# Mutating a minibinder against a MerR regulator

The target was a DNA-binding transcriptional MerR regulator from Actinomycetes, or possibly one domain of it.

Target sequence: MAWSTRELAELAGTTVNTVRYYHRVGLLEEPGRRSNGYKEYGPQELARLVRIRRLVELGVPLARIGSDGAVLPETLRQVDADLAADIERLNRARTGIAAILRGSAGLEGVCPESHPGPGAPRQPFSKPIGAGG

Starting minibinder: SMDEAIEKLEKQGVVVERKSPNRIKLLFYDPKDKSKPLLSGYVFKEDLSKVDEIVKNYRISYEEYLEED

Computed backbone of the complex, before any changes:
Amino acid sequence: MAWSTRELAELAGTTVNTVRYYHRVGLLEEPGRRSNGYKEYGPQELARLVRIRRLVELGVPLARIGSDGAVLPETLRQVDADLAADIERLNRARTGIAAILRGSAGLEGVCPESHPGPGAPRQPFSKPIGAGG
Amino acid sequence: SMDEAIEKLEKQGVVVERKSPNRIKLLFYDPKDKSKPLLSGYVFKEDLSKVDEIVKNYRISYEEYLEED
């Protein structure tokens, strides 16, 4: 299988500009050329481009990807630690939402107001949201 | 500092996404079509000294792209 630069970019889900940038910074080696002079990319170049894109999607900076596509374990550990910190931040957000929802539902339900005496129903979806912020 | 680097990049027309305290993502768009970036990539906070080179290399490759069309 052989592809043009445009076809290669489409197969890897990226742009011709990305492919050109990768050539410029040494992440992709120049391919062979057809008899008419056009660049001819093969499966090896596609596999390299897909690997680079996977690393970028994981959050690996391009400057940390070697010309052979290798990434130092320390870089992977830095990305992993950064992702772990982001997961913790997201978990804290979920905890905060859960606390808001518990407040809307009323706690363990025994407040005098859950007697709706005069009808203080504990219906989270019927409460206005604008209580403080 | 990361805030100073981000401000400088944004003044140069680079879209920056803060991904964490330690990483930013640079997005380079075609001025005529902002629906999808032409290139994107991450930079560690400790590598912020390299962003000027990154922007320079992107612009050179973008100019080469325009010349082919």

However plausible, all structures and binding effects here were computed, not measured.

## Charged contacts and their neighbors

The first mutant combined D47A and S61A. The binder's D47, in a loop, had formed a salt bridge with target R64, while S61, on helix 2, had rested against target R20 and Y21. From what the model said, the pair likely diminished binding greatly. No reliable bound arrangement emerged, so neither mutation could be singled out. The starting sequence remained the working design.

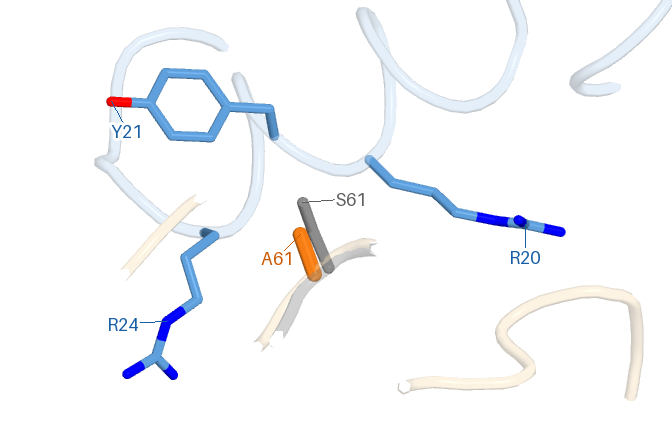
S61A beside target R20, Y21 and R24, with the old side chain gray, the new one orange and target residues blue. In every panel, a dashed line is a polar contact in that particular model; a bond that most other predictions lack is treated as absent in the text.

R23D reversed a charge on strand 2, where arginine had hydrogen-bonded to the backbone of target G59 and paired with target D82. When modeled, it appeared to impair binding severely. The binder could not be placed with confidence, plausibly because aspartate cannot replace either interaction and would repel D82.

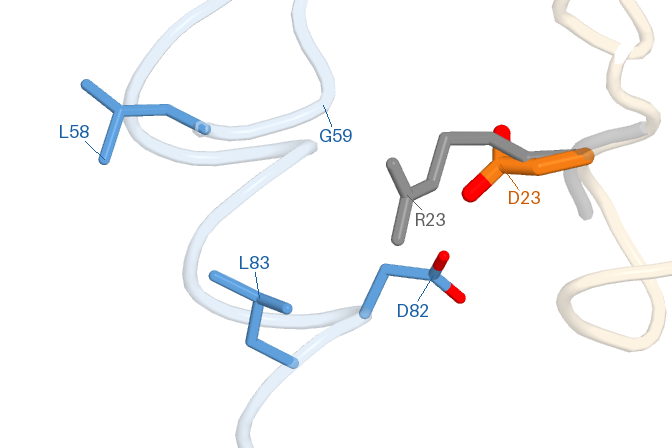
R23D laid onto the earlier design's pose, near target G59 and D82.

E68I replaced a helix 2 glutamate that had lain against target R20 in a salt bridge. The binding outlook was likely neutral, and the mutation was not kept. Isoleucine only grazed R20, but binder Y65 now leaned on that arginine, perhaps compensating.

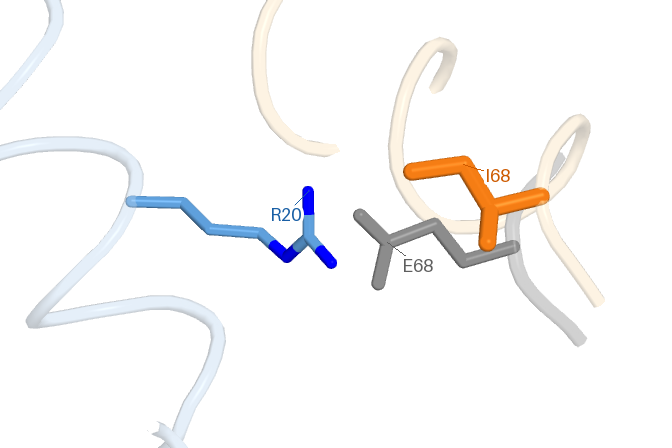
E68I near target R20, with the old binder laid onto the new pose.

E68Y exchanged the same partner of target R20 for tyrosine. With this mutation, predicted affinity decreased. Tyrosine also made little contact with R20, although binder P21 gained a contact with target A85. Since isoleucine had been tolerated, the lost salt bridge alone was an unlikely cause, and the larger ring may have fitted poorly.

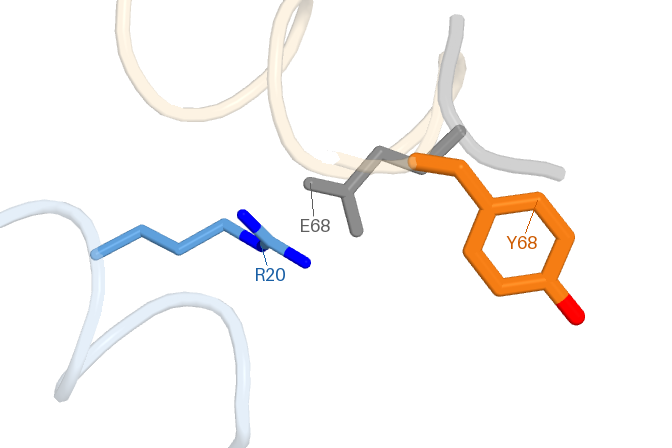
E68Y beside target R20.

## The strands and the far end of helix 2

R23F and Y42V came together. Binder R23 had engaged target G59 and D82, and Y42, on strand 3, had covered target G59 and P61. According to the model, binding likely fell sharply. No trustworthy pose was found. Losing arginine's polar bonds, tyrosine's broad surface or both could have been responsible.

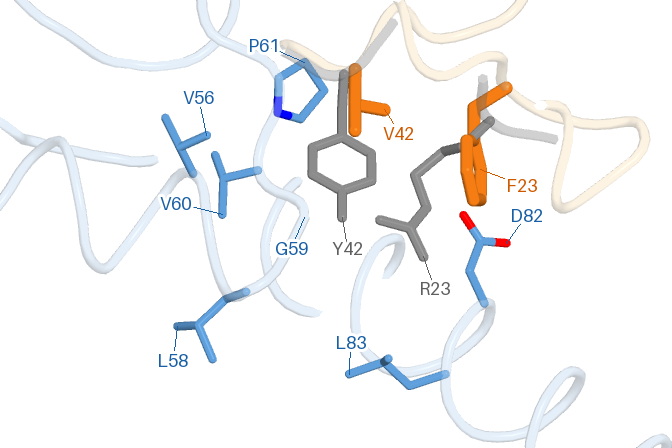
R23F and Y42V near target G59, P61 and D82.

Y65N shortened a helix 2 residue that had rested on target V16 and N17. In the model, it appeared to enhance binding, and this mutant became the working design. Asparagine lay against target R20 and hydrogen-bonded to it. Its amide oxygen can accept a bond from arginine, which may have outweighed the ring's packing.

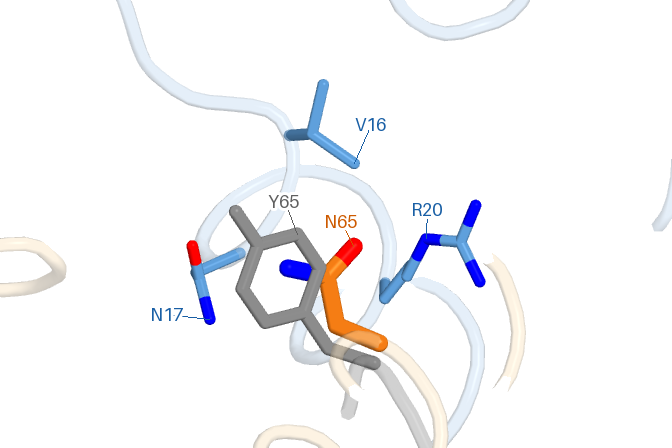
Y65N among target V16, N17 and R20.

L39E and Y42F both altered strand 3, where leucine had touched target T18 and Y21, and tyrosine target G59 and P61. The predicted binding outlook was strongly negative. Phenylalanine preserved the ring's contacts, and glutamate gained a hydrogen bond to target T18 and a salt bridge to target R53. Despite further hydrogen bonds from helix 2, binder L38 lost its backbone bonds to target T15 and T18 and its contact with N17. A charge in place of leucine may have dislodged the strand, though neither mutation was tested alone.

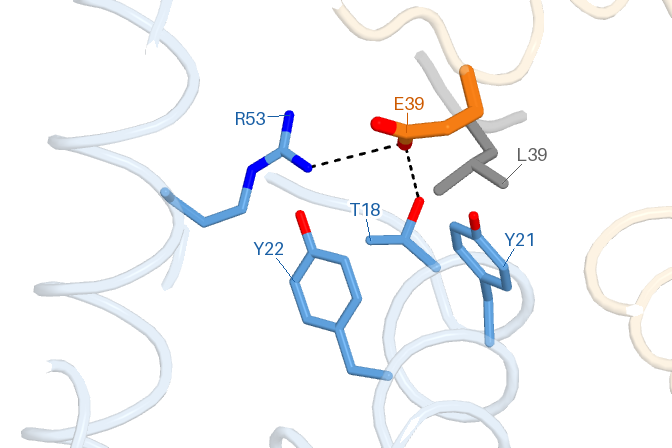
L39E with target T18, Y21, Y22 and R53.

F44P removed a strand 3 ring nestled among target P61, R64, T75, Q78 and V79. With proline there, affinity was expected to decrease. Proline reached only P61, and binder S20 and R23 let go of target D82, with R23 also leaving G59 and pairing with target D86. Binder K50 came near the like-charged target R64. The phenyl ring probably helped position this whole region.

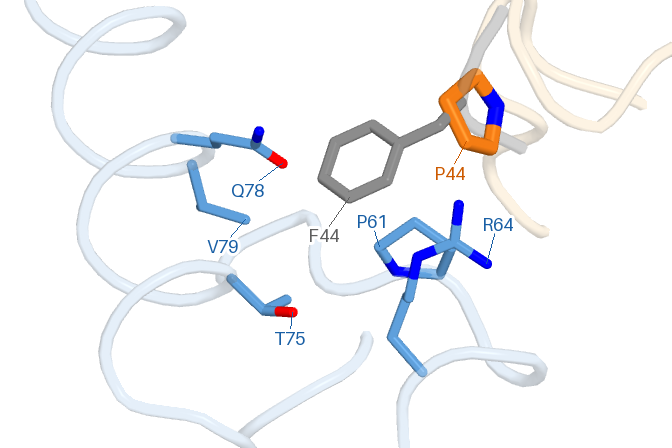
F44P amid target P61, R64, T75, Q78 and V79.

R23H was paired with L38Y. Arginine had held target G59 and D82, while leucine, on strand 3, had touched target N17 and bonded through its backbone to T15 and T18. From what the model said, the combination likely weakened binding drastically. It gave no dependable pose. Histidine, shorter and mostly uncharged, may have failed to stand in for arginine, but tyrosine could also have contributed.

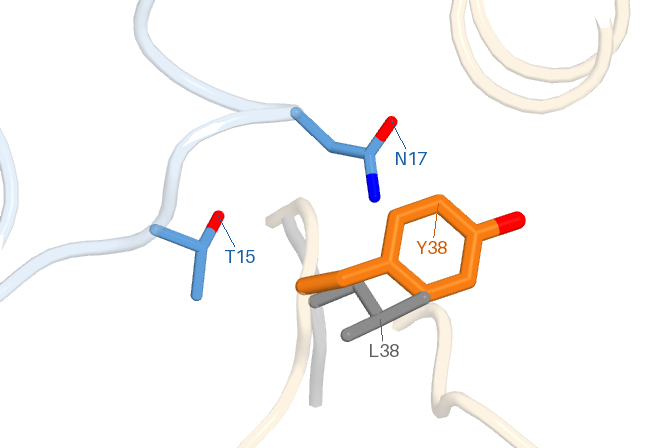
L38Y next to target T15 and N17.

## Positions with little target contact

P21S changed a binder loop residue that had no lasting contact with the target. As modeled, it appeared to leave binding unaffected, and proline stayed. Serine found no steady partner either, suggesting that the position contributed little.

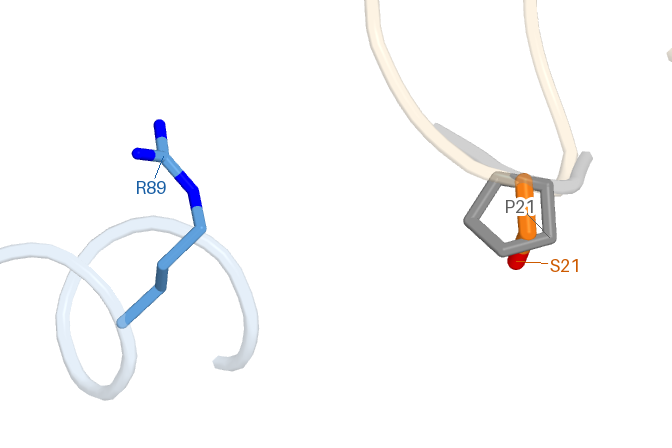
P21S with target R89.

K50R swapped one positive side chain for another on helix 2, where lysine had only brushed target A63. The binding outlook was likely neutral, so lysine was retained. Arginine made the same glancing contact, presumably too slight to matter.

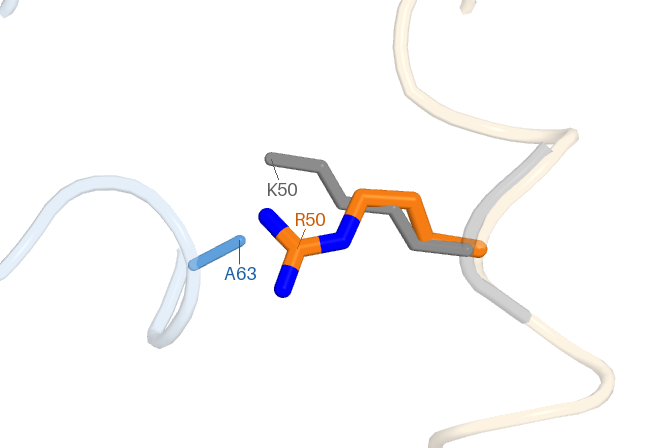
K50R near target A63.

G41N added a side chain on strand 3, where glycine had made no consistent target contact. With this mutation, predicted affinity increased, and it joined Y65N in the working design. Asparagine settled against target L62 and hydrogen-bonded to its backbone. It seemed to fill unused space while satisfying a polar main-chain group.

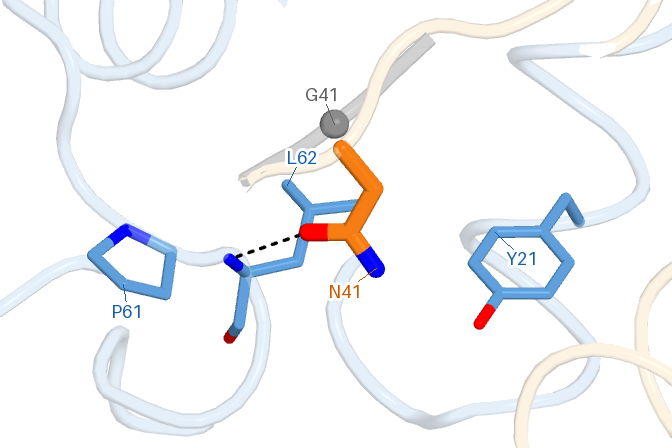
G41N beside target Y21, P61 and L62.

## Aromatic contacts and the target's acidic patch

Y58F removed the hydroxyl from a helix 2 ring that had leaned on target Y21. By the model's account, it likely had no effect on binding, and it was not adopted. Phenylalanine kept that contact, and binder N65 gained one with target N17. The ring apparently mattered more than its hydroxyl.

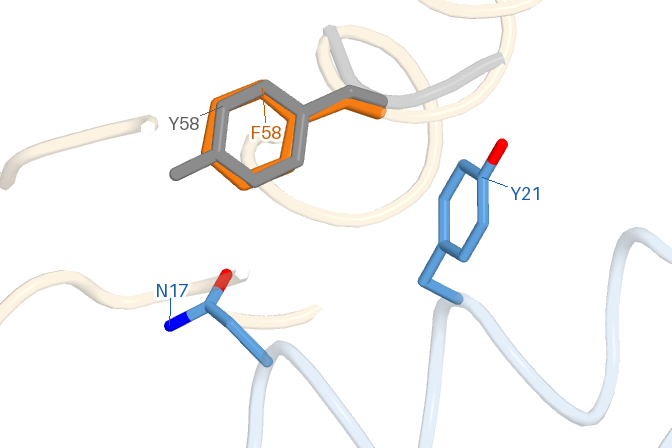
Y58F with target N17 and Y21.

F44Y added a hydroxyl to the ring surrounded by target P61, R64, T75, Q78 and V79. Once modeled, it appeared to impair binding. Tyrosine retained only P61 and Q78. Taken with the proline result, this suggested a snug site that rewarded a phenyl ring but had little room for a polar tip.

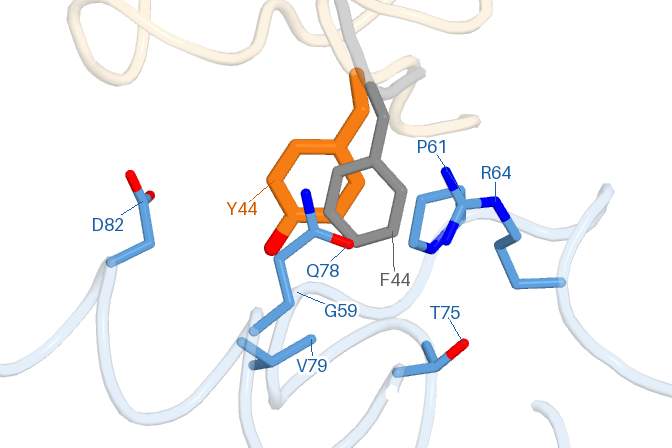
F44Y among target P61, R64, T75, Q78 and V79.

S20R lengthened a strand 1 residue that had hydrogen-bonded to target D82. The binding outlook was likely negative. The new arginine formed a salt bridge with target D86 but approached the positive target R89, and binder R23 lost its bond to target G59. Repulsion and the lost hydrogen bonds probably cost more than the new pairing returned.

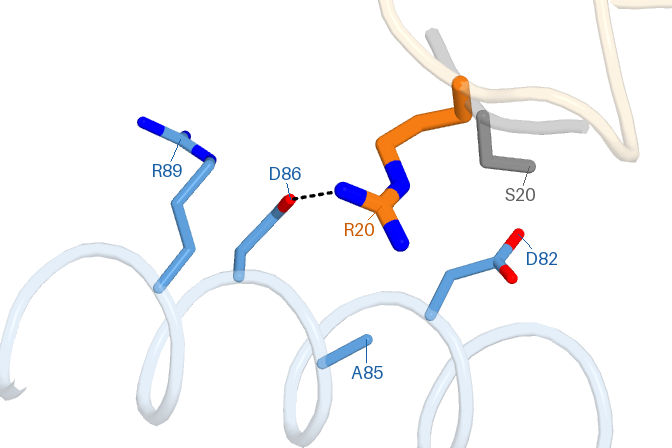
S20R near target D82, D86 and R89.

## The helices and strand 2

K25L and S61V were introduced together. Binder K25, on strand 2, had no persistent target contact, while S61 had sat against target R20 and Y21. With both in place, affinity was expected to increase, and both entered the working design. Leucine likewise found no steady partner, whereas valine touched target N17 and R24 as well as R20 and Y21. Fuller packing by the branched side chain was a plausible cause, though an indirect benefit from K25L could not be excluded.

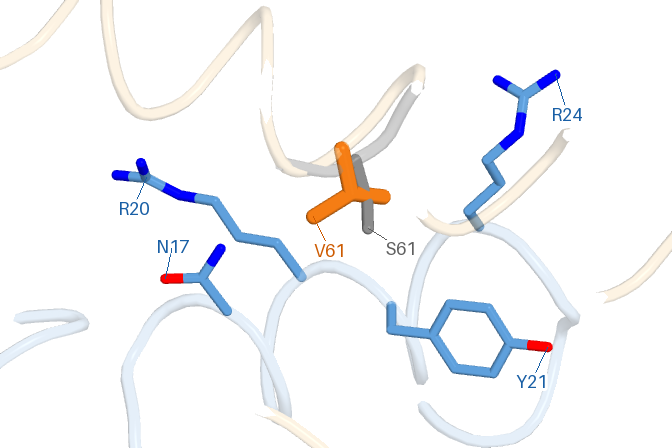
S61V with target N17, R20, Y21 and R24.

N57D charged a helix 2 residue that had contacted target Y21, R24 and V25 and hydrogen-bonded to R24. From what the model said, it likely made no difference to binding, and asparagine stayed. Aspartate kept the packing and formed a salt bridge with R24, perhaps an even trade given the cost of drawing a charge out of water.

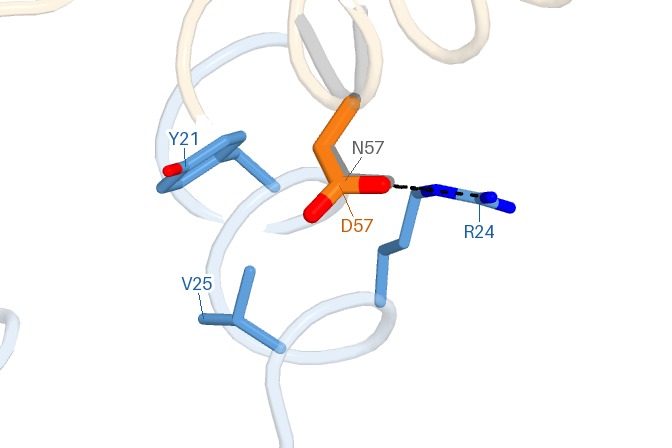
N57D beside target Y21, R24 and V25.

L9A trimmed a helix 1 residue with no stable target contact. In the model, binding appeared unaffected, and the mutation was set aside. Alanine also stayed off the target. Elsewhere, binder Y58 gained a hydrogen bond to target N17, binder V61 lost touch with N17, and binder E46 lost its salt bridge to target R64. The contacts did not explain these indirect shifts.

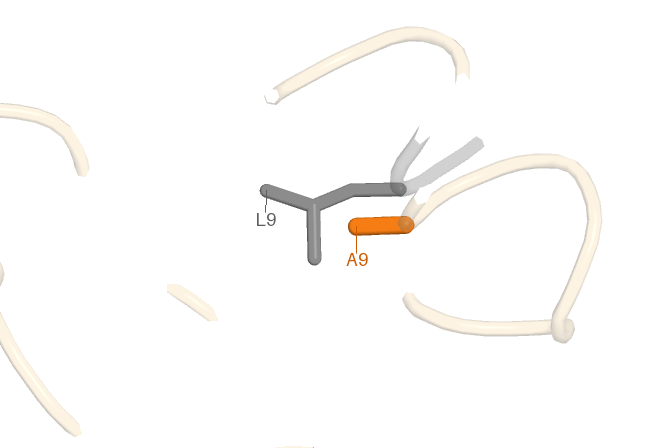
L9A, with no target residue close enough to be drawn.

## The whole interface

The best design carried K25L, G41N, S61V and Y65N. It was predicted to bind far better than the starting design, with a confidently modeled interface.

Final sequence: SMDEAIEKLEKQGVVVERKSPNRILLLFYDPKDKSKPLLSNYVFKEDLSKVDEIVKNYRIVYEENLEED

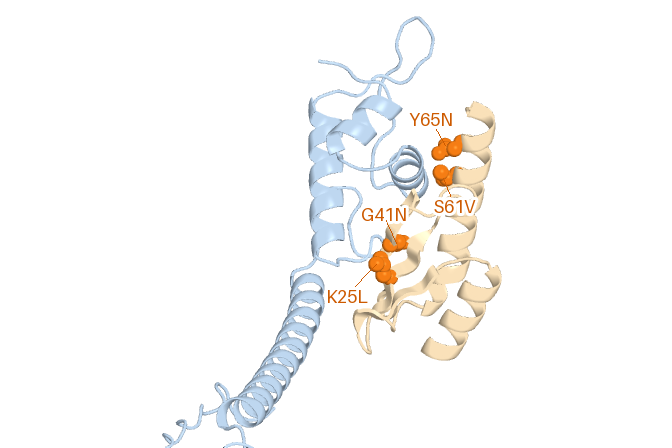
The final complex, with the target pale blue, the binder pale orange and side chains that differ from the start as orange spheres.

On the binder's strands, the predictions favored a small polar S20 and a long, positive R23 facing target D82, and phenylalanine at 44 between target P61 and V79. Asparagine at 41 was favored for reaching the backbone of target L62. Binder L38, with its backbone bonds, nonpolar L39 and an aromatic ring at 42 also seemed worth keeping, although they were changed only in double mutants.

On helix 2, the predictions favored asparagine at 65 beside target R20 and, together with K25L, valine at 61. Binder positions 50, 57 and 58 tolerated conservative swaps, and 68 accepted isoleucine. The predictions argued against tyrosine at 44 or 68, proline at 44, arginine at 20, aspartate at 23 and, less certainly, other replacements of R23 or a charge at 39. New salt bridges brought no predicted gain when they came at the expense of existing packing and backbone hydrogen bonds.